Biochemist: How does a binder satisfy a site that mixes exposed tryptophans and a hydrophobic patch with a run of acidic residues and several basic ones? The target is a DUF3006 domain-containing protein from Streptomyces, possibly just one domain of it.

The target sequence is: MSPTLHHEYDVRVLAVRPWGLDVVLPDGAAGQIVNAKDPHWPDGDQEASVATVIRAVVLDDERDPVRLSALADDRAIARSLREGAAG

The starting binder is a nanobody: EVQLVESGGGVVQPGGSLRLSCAASGFTFSNYNMYWYRQAAGIERELIASIATGGETVYVDSVKGRFTISRDNSENTMYLQMNSLRAEDTGLYYCAADPTRFLVRSFDYWGQGTLVTVSS

Folding the sequences together gives this model.
């Protein structure tokens, strides 16, 4: 199933880049989390997340790789938007 | 439409200073966090500094104390004051904008960048 805007996924971190994180979604789709959307940038240990799974929300499903955010606030706002649209 | 136009780059000697500008249009500038990236030859662009809508700033260690990001919301312009420049600061400098308040579909916009060359 293709990644869906404002939906959350458990993504695996493949690599740390100067701009952010390469990730993979559960269906094998490629994703990116730019540093501005990573709570560990710049002072946290981004390398410690490599090979781990983190929760992220899709911010742009029209790009390949798709763009996501790991920020808790972004995930909460996205959840509210999904619930409002369903209502 | 959204535009970001960088300017102020040039050739300087080590220890020199430059001030970069990022002129923004096509969106409500005061609602966006703003970012400076740089890209040296042979490596991917790196996020080096950010400034929040409320004015809080964040820097990577390699530029802390030497670079200062600022914004002027009345002029829709962000700045990067670069002091004590080093050869490793050579690269193409880009600005970027990203909405954080409204979680709209993200459209990363990049200009052509402004070139900074630090050489003797």
């Amino acid at each position: 199933m293709s990644p869906t805007l404002h939906h959350e996924y458990d993504v695996r971190v493949l690599a740390v880049r100067p701009w952010g994180l390469d990730v993979v979604l559960p269906d094998g789709a490629a994703g990116q989390i730019v540093n501005a959307k990573d709570p560990h940038w710049p002072d946290g240990d981004q390398e410690a997340s490599v090979a781990t799974v983190i929760r992220a929300v899709v911010l742009d499903d029209e790009r390949d790789p798709v763009r996501l955010s790991a920020l808790a606030d972004d995930r909460a706002i996205a959840r509210s938007l999904r619930e409002g649209a369903a209502g | 439409e959204v535009q970001l136009v960088e300017s102020g780059g040039g050739v300087v000697q080590p220890g020199g200073s430059l001030r970069l500008s990022c002129a923004a249009s096509g969106f409500t500038f005061s609602n966006y966090n703003m970012y400076w990236y740089r890209q040296a030859a042979g490596i991917e662009r790196e996020l080096i500094a950010s400034i929040a809508t409320g004015g809080e700033t964040v820097y990577v260690d390699s530029v802390k104390g030497r670079f200062t990001i600022s914004r002027d919301n009345s002029e829709n312009t962000m700045y990067l004051q670069m002091n004590s420049l080093r050869a490793e600061d050579t690269g193409l400098y880009y600005c970027a904008a990203d909405p954080t308040r409204f979680l709209v579909r993200s459209f990363d916009y990049w200009g052509q960048g402004t070139l900074v060359t630090v050489s003797s």

Structural biologist: Every structure and outcome here is computed, with no binding measured. Numbering runs sequentially along each chain, without an antibody scheme. At the start, the nanobody's framework rests against target Trp19 and Trp41. Its CDR3 loop places Leu103 in the patch around target Leu59, Ile77 and Leu81, and pairs charges nearby. Each step modifies the best design so far, the template.

Biochemist: With Asp98Lys and Arg105Lys in CDR3, does the binder still hold on as well?

Structural biologist: No, it is predicted to hold on less well. In the template, Asp98 pairs with target Lys37, and Arg105 with target Asp61 and Glu62. Lysine facing Lys37 could be repelled, but the variant cannot be placed reliably and neither swap is isolated. Both are dropped.

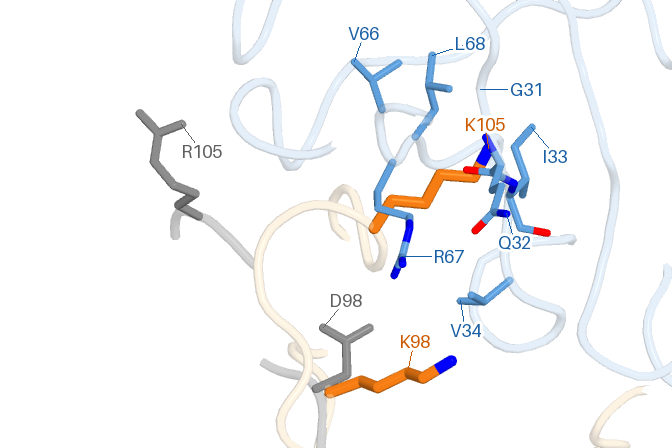
Asp98Lys and Arg105Lys laid onto the earlier pose near target Val34 and Arg67, with old side chains gray, new ones orange and target residues blue. Dashes in these pictures mark polar contacts in a single prediction; the text follows the consensus of the predictions, so the two can differ.

Biochemist: Do Val58Lys and Asp98Glu compromise binding?

Structural biologist: No, the prediction is a large improvement. In CDR2, Lys58 lies against target Trp41 and Pro42 as valine did, while Glu98 keeps the salt bridge to target Lys37. Binder Ser50 now meets Trp41 too. Longer side chains may reach the same partners more comfortably, though the credit cannot be divided. Both swaps enter the template.

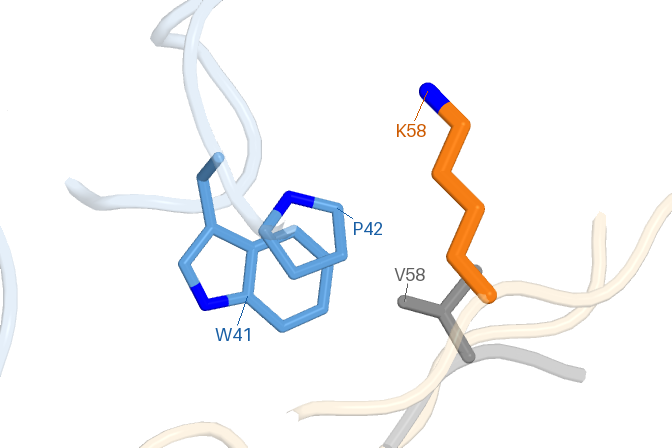
Val58Lys beside target Trp41 and Pro42.

Biochemist: How does Asp108Glu change binding?

Structural biologist: It greatly boosts predicted binding and is kept. Surprisingly, this CDR3 residue gives up salt bridges to target Arg63 and Arg67 and only grazes Val34. Meanwhile, binder Phe102 gains target His6, Leu59 and Asp74, as Leu103 withdraws from much of that patch. The benefit may come from this rearrangement of the loop.

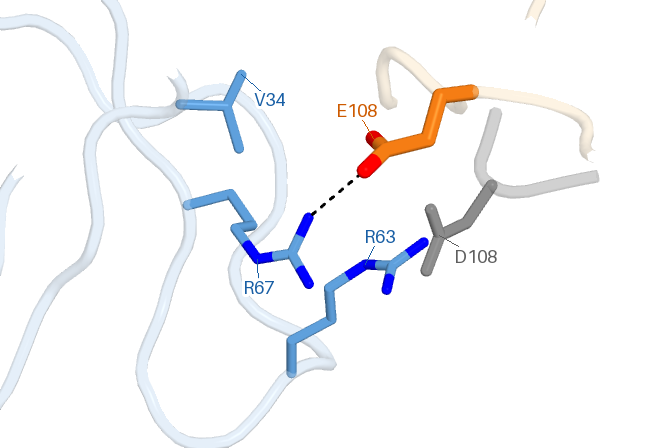
Asp108Glu with target Val34, Arg63 and Arg67.

Biochemist: How does Ser50Tyr change affinity?

Structural biologist: It is expected to lower it sharply, so serine stays. Either residue at this CDR2 position contacts target Trp41, and the contacts alone don't explain the loss. Perhaps the space beside the indole is too tight for another ring.

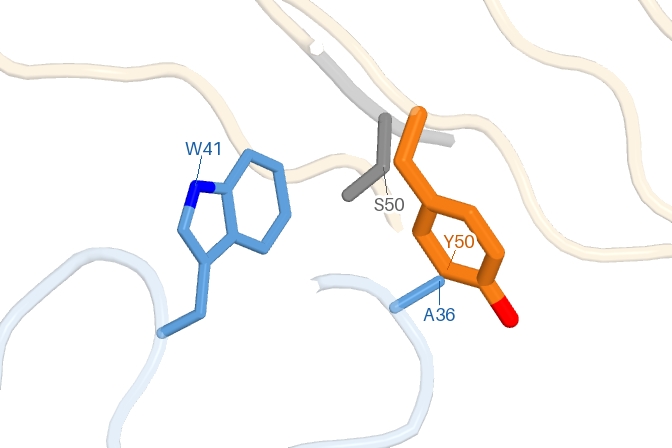
Ser50Tyr near target Ala36 and Trp41.

Biochemist: How's binding affected by Lys58Ala with Arg101Thr?

Structural biologist: Very negatively, in the prediction, and the template stands. Lys58 normally lies on target Trp41 and Pro42, and Arg101 in CDR3 on target Ile77. Shortening both could remove useful hydrocarbon surface, but there is no trustworthy structure of the variant to check.

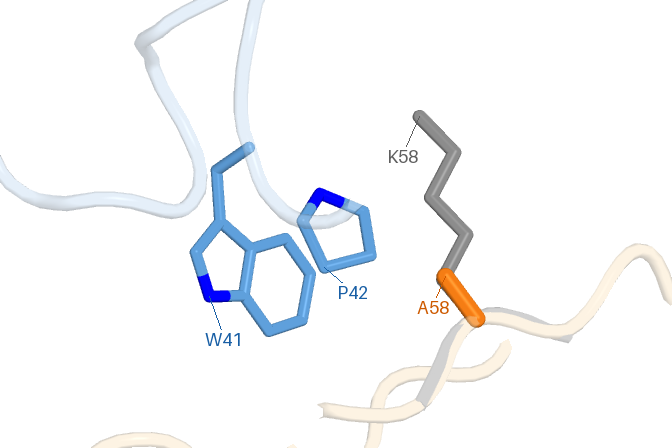
Lys58Ala laid onto the earlier pose beside target Trp41 and Pro42.

Biochemist: What would you anticipate from Phe107Tyr?

Structural biologist: Essentially no change in computed binding. This CDR3 phenylalanine only brushes target Asp60 and Arg63, and tyrosine finds no lasting partner, so there seems little to gain or lose. The swap is not kept.

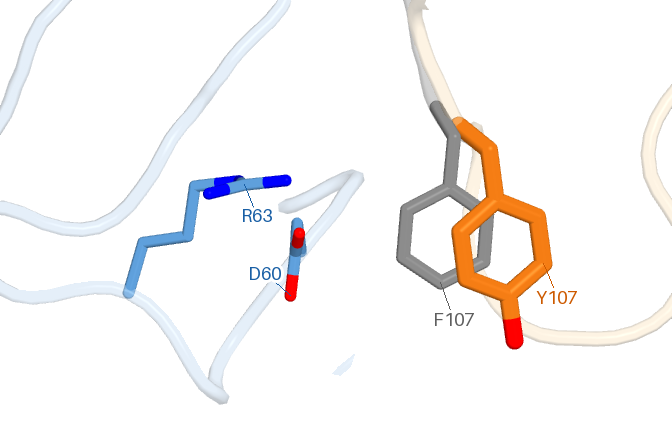
Phe107Tyr near target Asp60 and Arg63.

Biochemist: Does the Arg105Met variant hold onto the target as well as before?

Structural biologist: No, its predicted hold is far weaker. Arginine lies along target Leu5, Asp60 and Glu62 and bridges to Asp61 and Glu62. Neutral methionine cannot pair with those acids and sits instead by target Val34, Lys37 and Leu59. Binder Leu103 also displaces Phe102 from the patch, suggesting that Arg105 helps position the whole loop. Arginine stays.

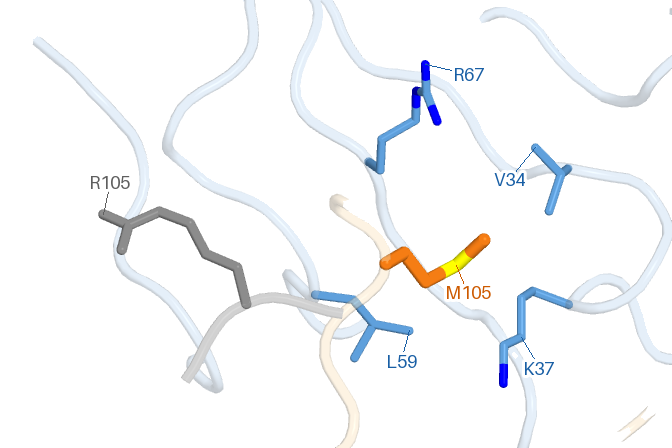
Arg105Met near target Val34, Lys37 and Leu59, with the old binder laid onto the new pose.

Biochemist: Do Thr100Ala and Leu103Ala compromise binding relative to the template?

Structural biologist: No, they are a modelled improvement, and both carry forward. Before and after, position 100 just skims target Ile77, and position 103 target His6 and Leu81, so the contacts offer no explanation. With Phe102 in the patch, trimming its CDR3 neighbours may let the loop settle.

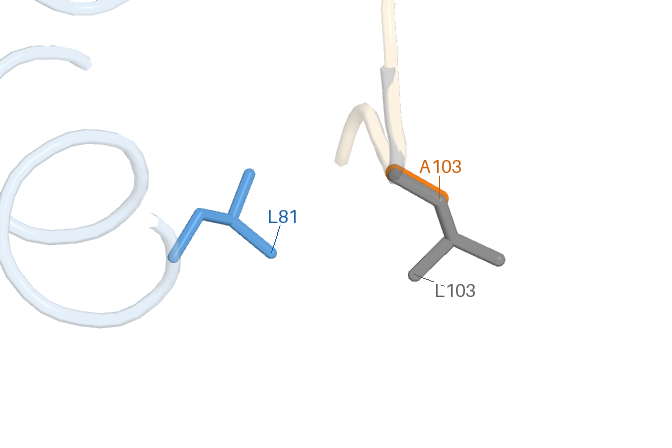
Leu103Ala beside target Leu81.

Biochemist: Briefly, what do Phe102Pro and Ser106Gly do?

Structural biologist: They erode predicted binding and are discarded. Proline keeps target Leu59, Asp74 and Ile77 but misses His6, Ala78 and Leu81, which the phenyl ring reaches. Gly106 retains the backbone hydrogen bond to Leu59 without serine's packing, and binder Val104 loses its backbone bond to His6. Either a less filled patch or altered backbone flexibility could be responsible.

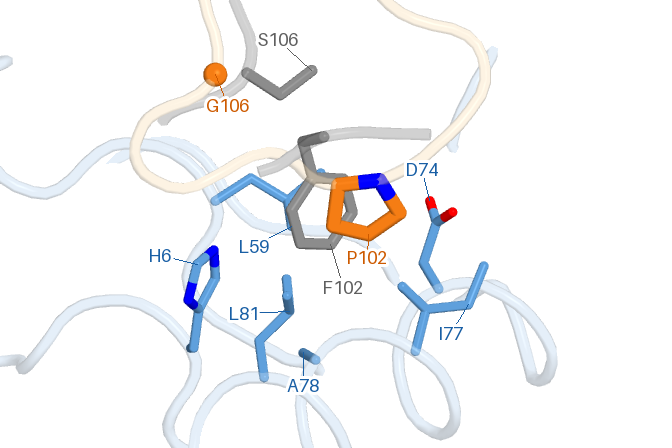
Phe102Pro and Ser106Gly with target His6, Leu59, Ile77 and Leu81.

Biochemist: How does affinity respond to Arg101Asn plus Phe107Tyr?

Structural biologist: It is predicted to stay about level. Asn101 has less contact with target Ile77 than arginine, while Tyr107 now rests on target Asp60 and hydrogen-bonds to Glu62. The loop gains contacts with target Arg67, but binder Arg105 leaves Asp60. These changes may offset one another, and the template remains.

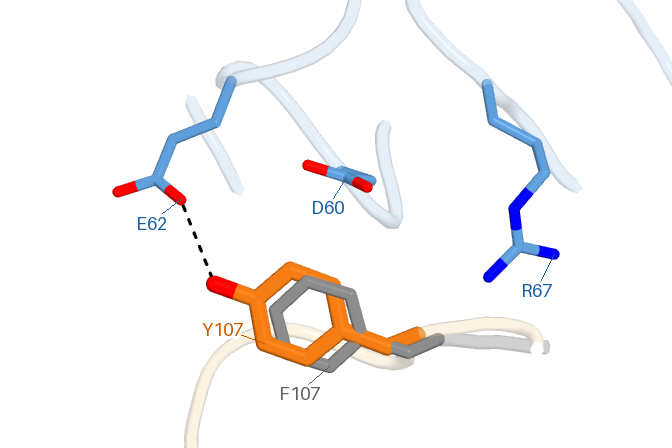
Phe107Tyr with target Asp60, Glu62 and Arg67.

Biochemist: How's binding affected by Arg105Leu and Glu108Asp?

Structural biologist: Negatively, by a large computed margin, so neither is kept. In the current template Glu108 bridges to target Arg63 and Arg67, and aspartate does likewise. Leu105, however, loses arginine's salt bridges, and the loop's backbone bonds to target His6 and Leu59 disappear. Given the methionine result, position 105 is the likelier cause.

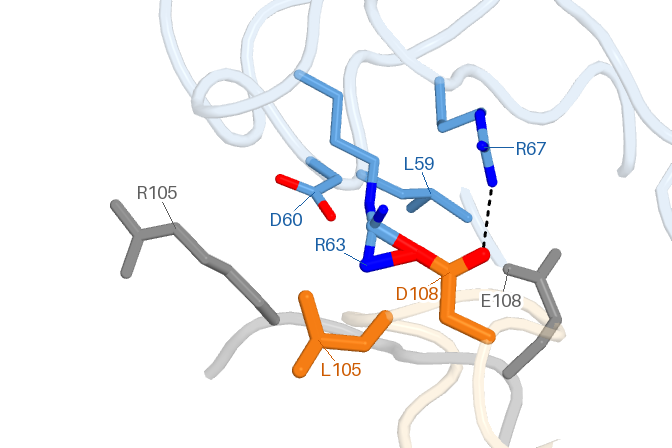
Arg105Leu and Glu108Asp near target Leu59, Asp60, Arg63 and Arg67, with the old binder laid onto the new pose.

Biochemist: What would you expect from Phe107Tyr alone on this template?

Structural biologist: Essentially no predicted change, so phenylalanine stays. Tyrosine again engages target Asp60 and Glu62, the loop gains contacts with target Arg67, and binder Arg105 slips off Asp60. An added hydrogen bond need not help, perhaps because its partners must give up water. The match also suggests that Arg101Asn matters little.

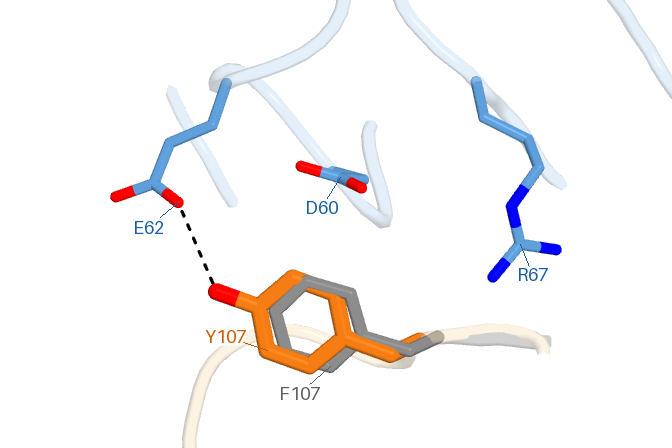
Phe107Tyr beside target Asp60, Glu62 and Arg67.

Biochemist: With Val104Gln and Arg105Tyr, does the binder hold on as well?

Structural biologist: No, less well in the model, and both are dropped. Gln104 preserves the backbone bond to target His6. Tyr105 covers the same residues as arginine, but hydrogen bonds replace the salt bridges to target Asp61 and Glu62, and binder Ser106 loses its backbone bond to target Leu59. Charge seems important here, although the glutamine may contribute to the loss.

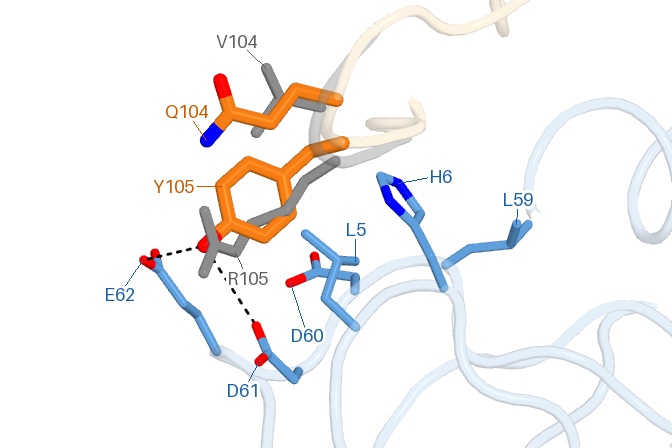
Val104Gln and Arg105Tyr with target His6, Asp60, Asp61 and Glu62.

Biochemist: Do Glu98Asp and Phe102Ser compromise binding?

Structural biologist: Yes, they are predicted to, and the template is unchanged. Asp98 still pairs with target Lys37, but small, polar Ser102 hardly reaches the patch that phenylalanine fills. Lost hydrophobic burial is the more plausible cause.

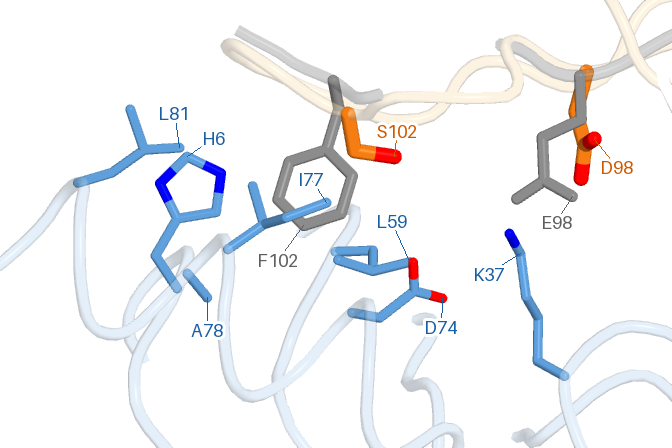
Glu98Asp and Phe102Ser with target Lys37, Leu59, Ile77 and Leu81.

Biochemist: In short, how do Tyr35His and Arg101Leu change binding?

Structural biologist: They leave modelled binding about as it is, and are not adopted. In CDR1, histidine makes lighter contact with target Ala36 than tyrosine does, and binder Glu108 loses its bridge to target Arg67. Leu101 leans on target Ile77 as arginine did, so that contact apparently needs no charge.

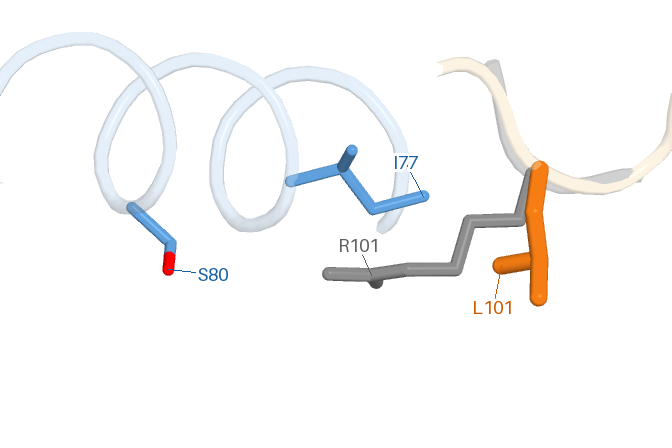
Arg101Leu near target Ile77 and Ser80.

Biochemist: How do Glu98Asp and Arg101Tyr change affinity?

Structural biologist: Probably very little, according to the prediction, so the template stands. Asp98 keeps the bridge to target Lys37, and Tyr101 keeps contact with target Ile77. This tolerance of aspartate points further toward Phe102Ser as the cause of the earlier decline.

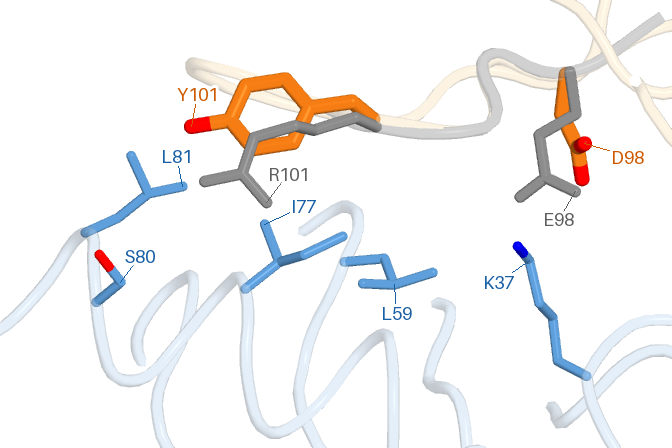
Glu98Asp and Arg101Tyr with target Lys37, Ile77 and Leu81.

Biochemist: How's binding affected by Phe102Ile with Glu108Arg?

Structural biologist: Negatively, as computed, and neither is kept. Isoleucine stays in the patch but falls short of target His6 and Leu81. Arg108 replaces glutamate's salt bridges with a positive charge near target Arg67, and binder Glu98 loses target Lys37. Both poorer filling and repulsion may contribute.

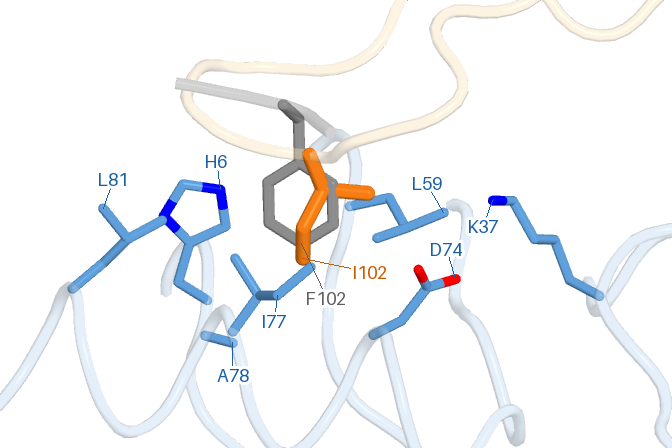
Phe102Ile among target His6, Leu59, Ile77 and Leu81.

Biochemist: What would you anticipate from Phe107Tyr with Glu108Asp?

Structural biologist: Essentially the same predicted binding, leaving the template in place. Tyr107 engages target Asp60 and Glu62, and Asp108 keeps the bridges to target Arg63 and Arg67. Glutamate's large earlier advantage therefore seems to depend on the surrounding loop sequence.

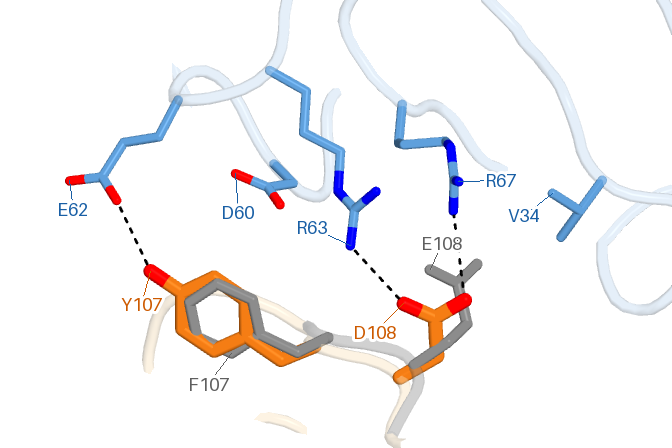
Phe107Tyr and Glu108Asp with target Asp60, Glu62, Arg63 and Arg67.

Biochemist: Which design comes out best overall?

Structural biologist: The one carrying Val58Lys, Asp98Glu, Thr100Ala, Leu103Ala and Asp108Glu. It is predicted to bind far better than the start, with a confidently modelled interface.

Its sequence is: EVQLVESGGGVVQPGGSLRLSCAASGFTFSNYNMYWYRQAAGIERELIASIATGGETKYVDSVKGRFTISRDNSENTMYLQMNSLRAEDTGLYYCAAEPARFAVRSFEYWGQGTLVTVSS

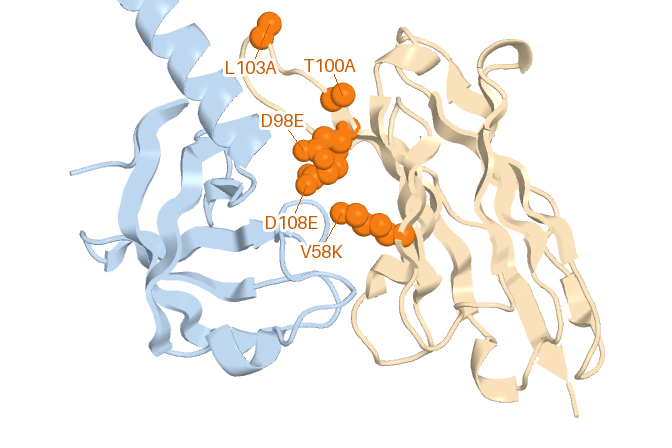
The final complex, with the target pale blue, the binder pale orange and side chains that differ from the start as orange spheres.

Biochemist: So what does this target want from a binder?

Structural biologist: The predictions favor a CDR3 with arginine at 105 facing target Asp61 and Glu62, and phenylalanine at 102 filling the patch between target His6, Leu59 and the helix bearing Ile77 and Leu81. They favor acids at binder positions 98 and 108, opposite target Lys37 and the Arg63 and Arg67 pair, with alanines at 100 and 103 helping as a pair. The backbone at binder 104 and 106 fastens the loop, while 101 accepts several side chains and 107 either phenylalanine or tyrosine.

Around target Trp41, the favored design has a small residue at binder 50 and a long one at 58. Framework residues 44 to 47 also meet the target around its tryptophans, though no step tests them. The clearest things to avoid are a bulky ring at 50 and a neutral residue at 105. Paired swaps also argue, less directly, against positive charge at 98 or 108, a smaller side chain at 102, and shortening 58 and 101 together.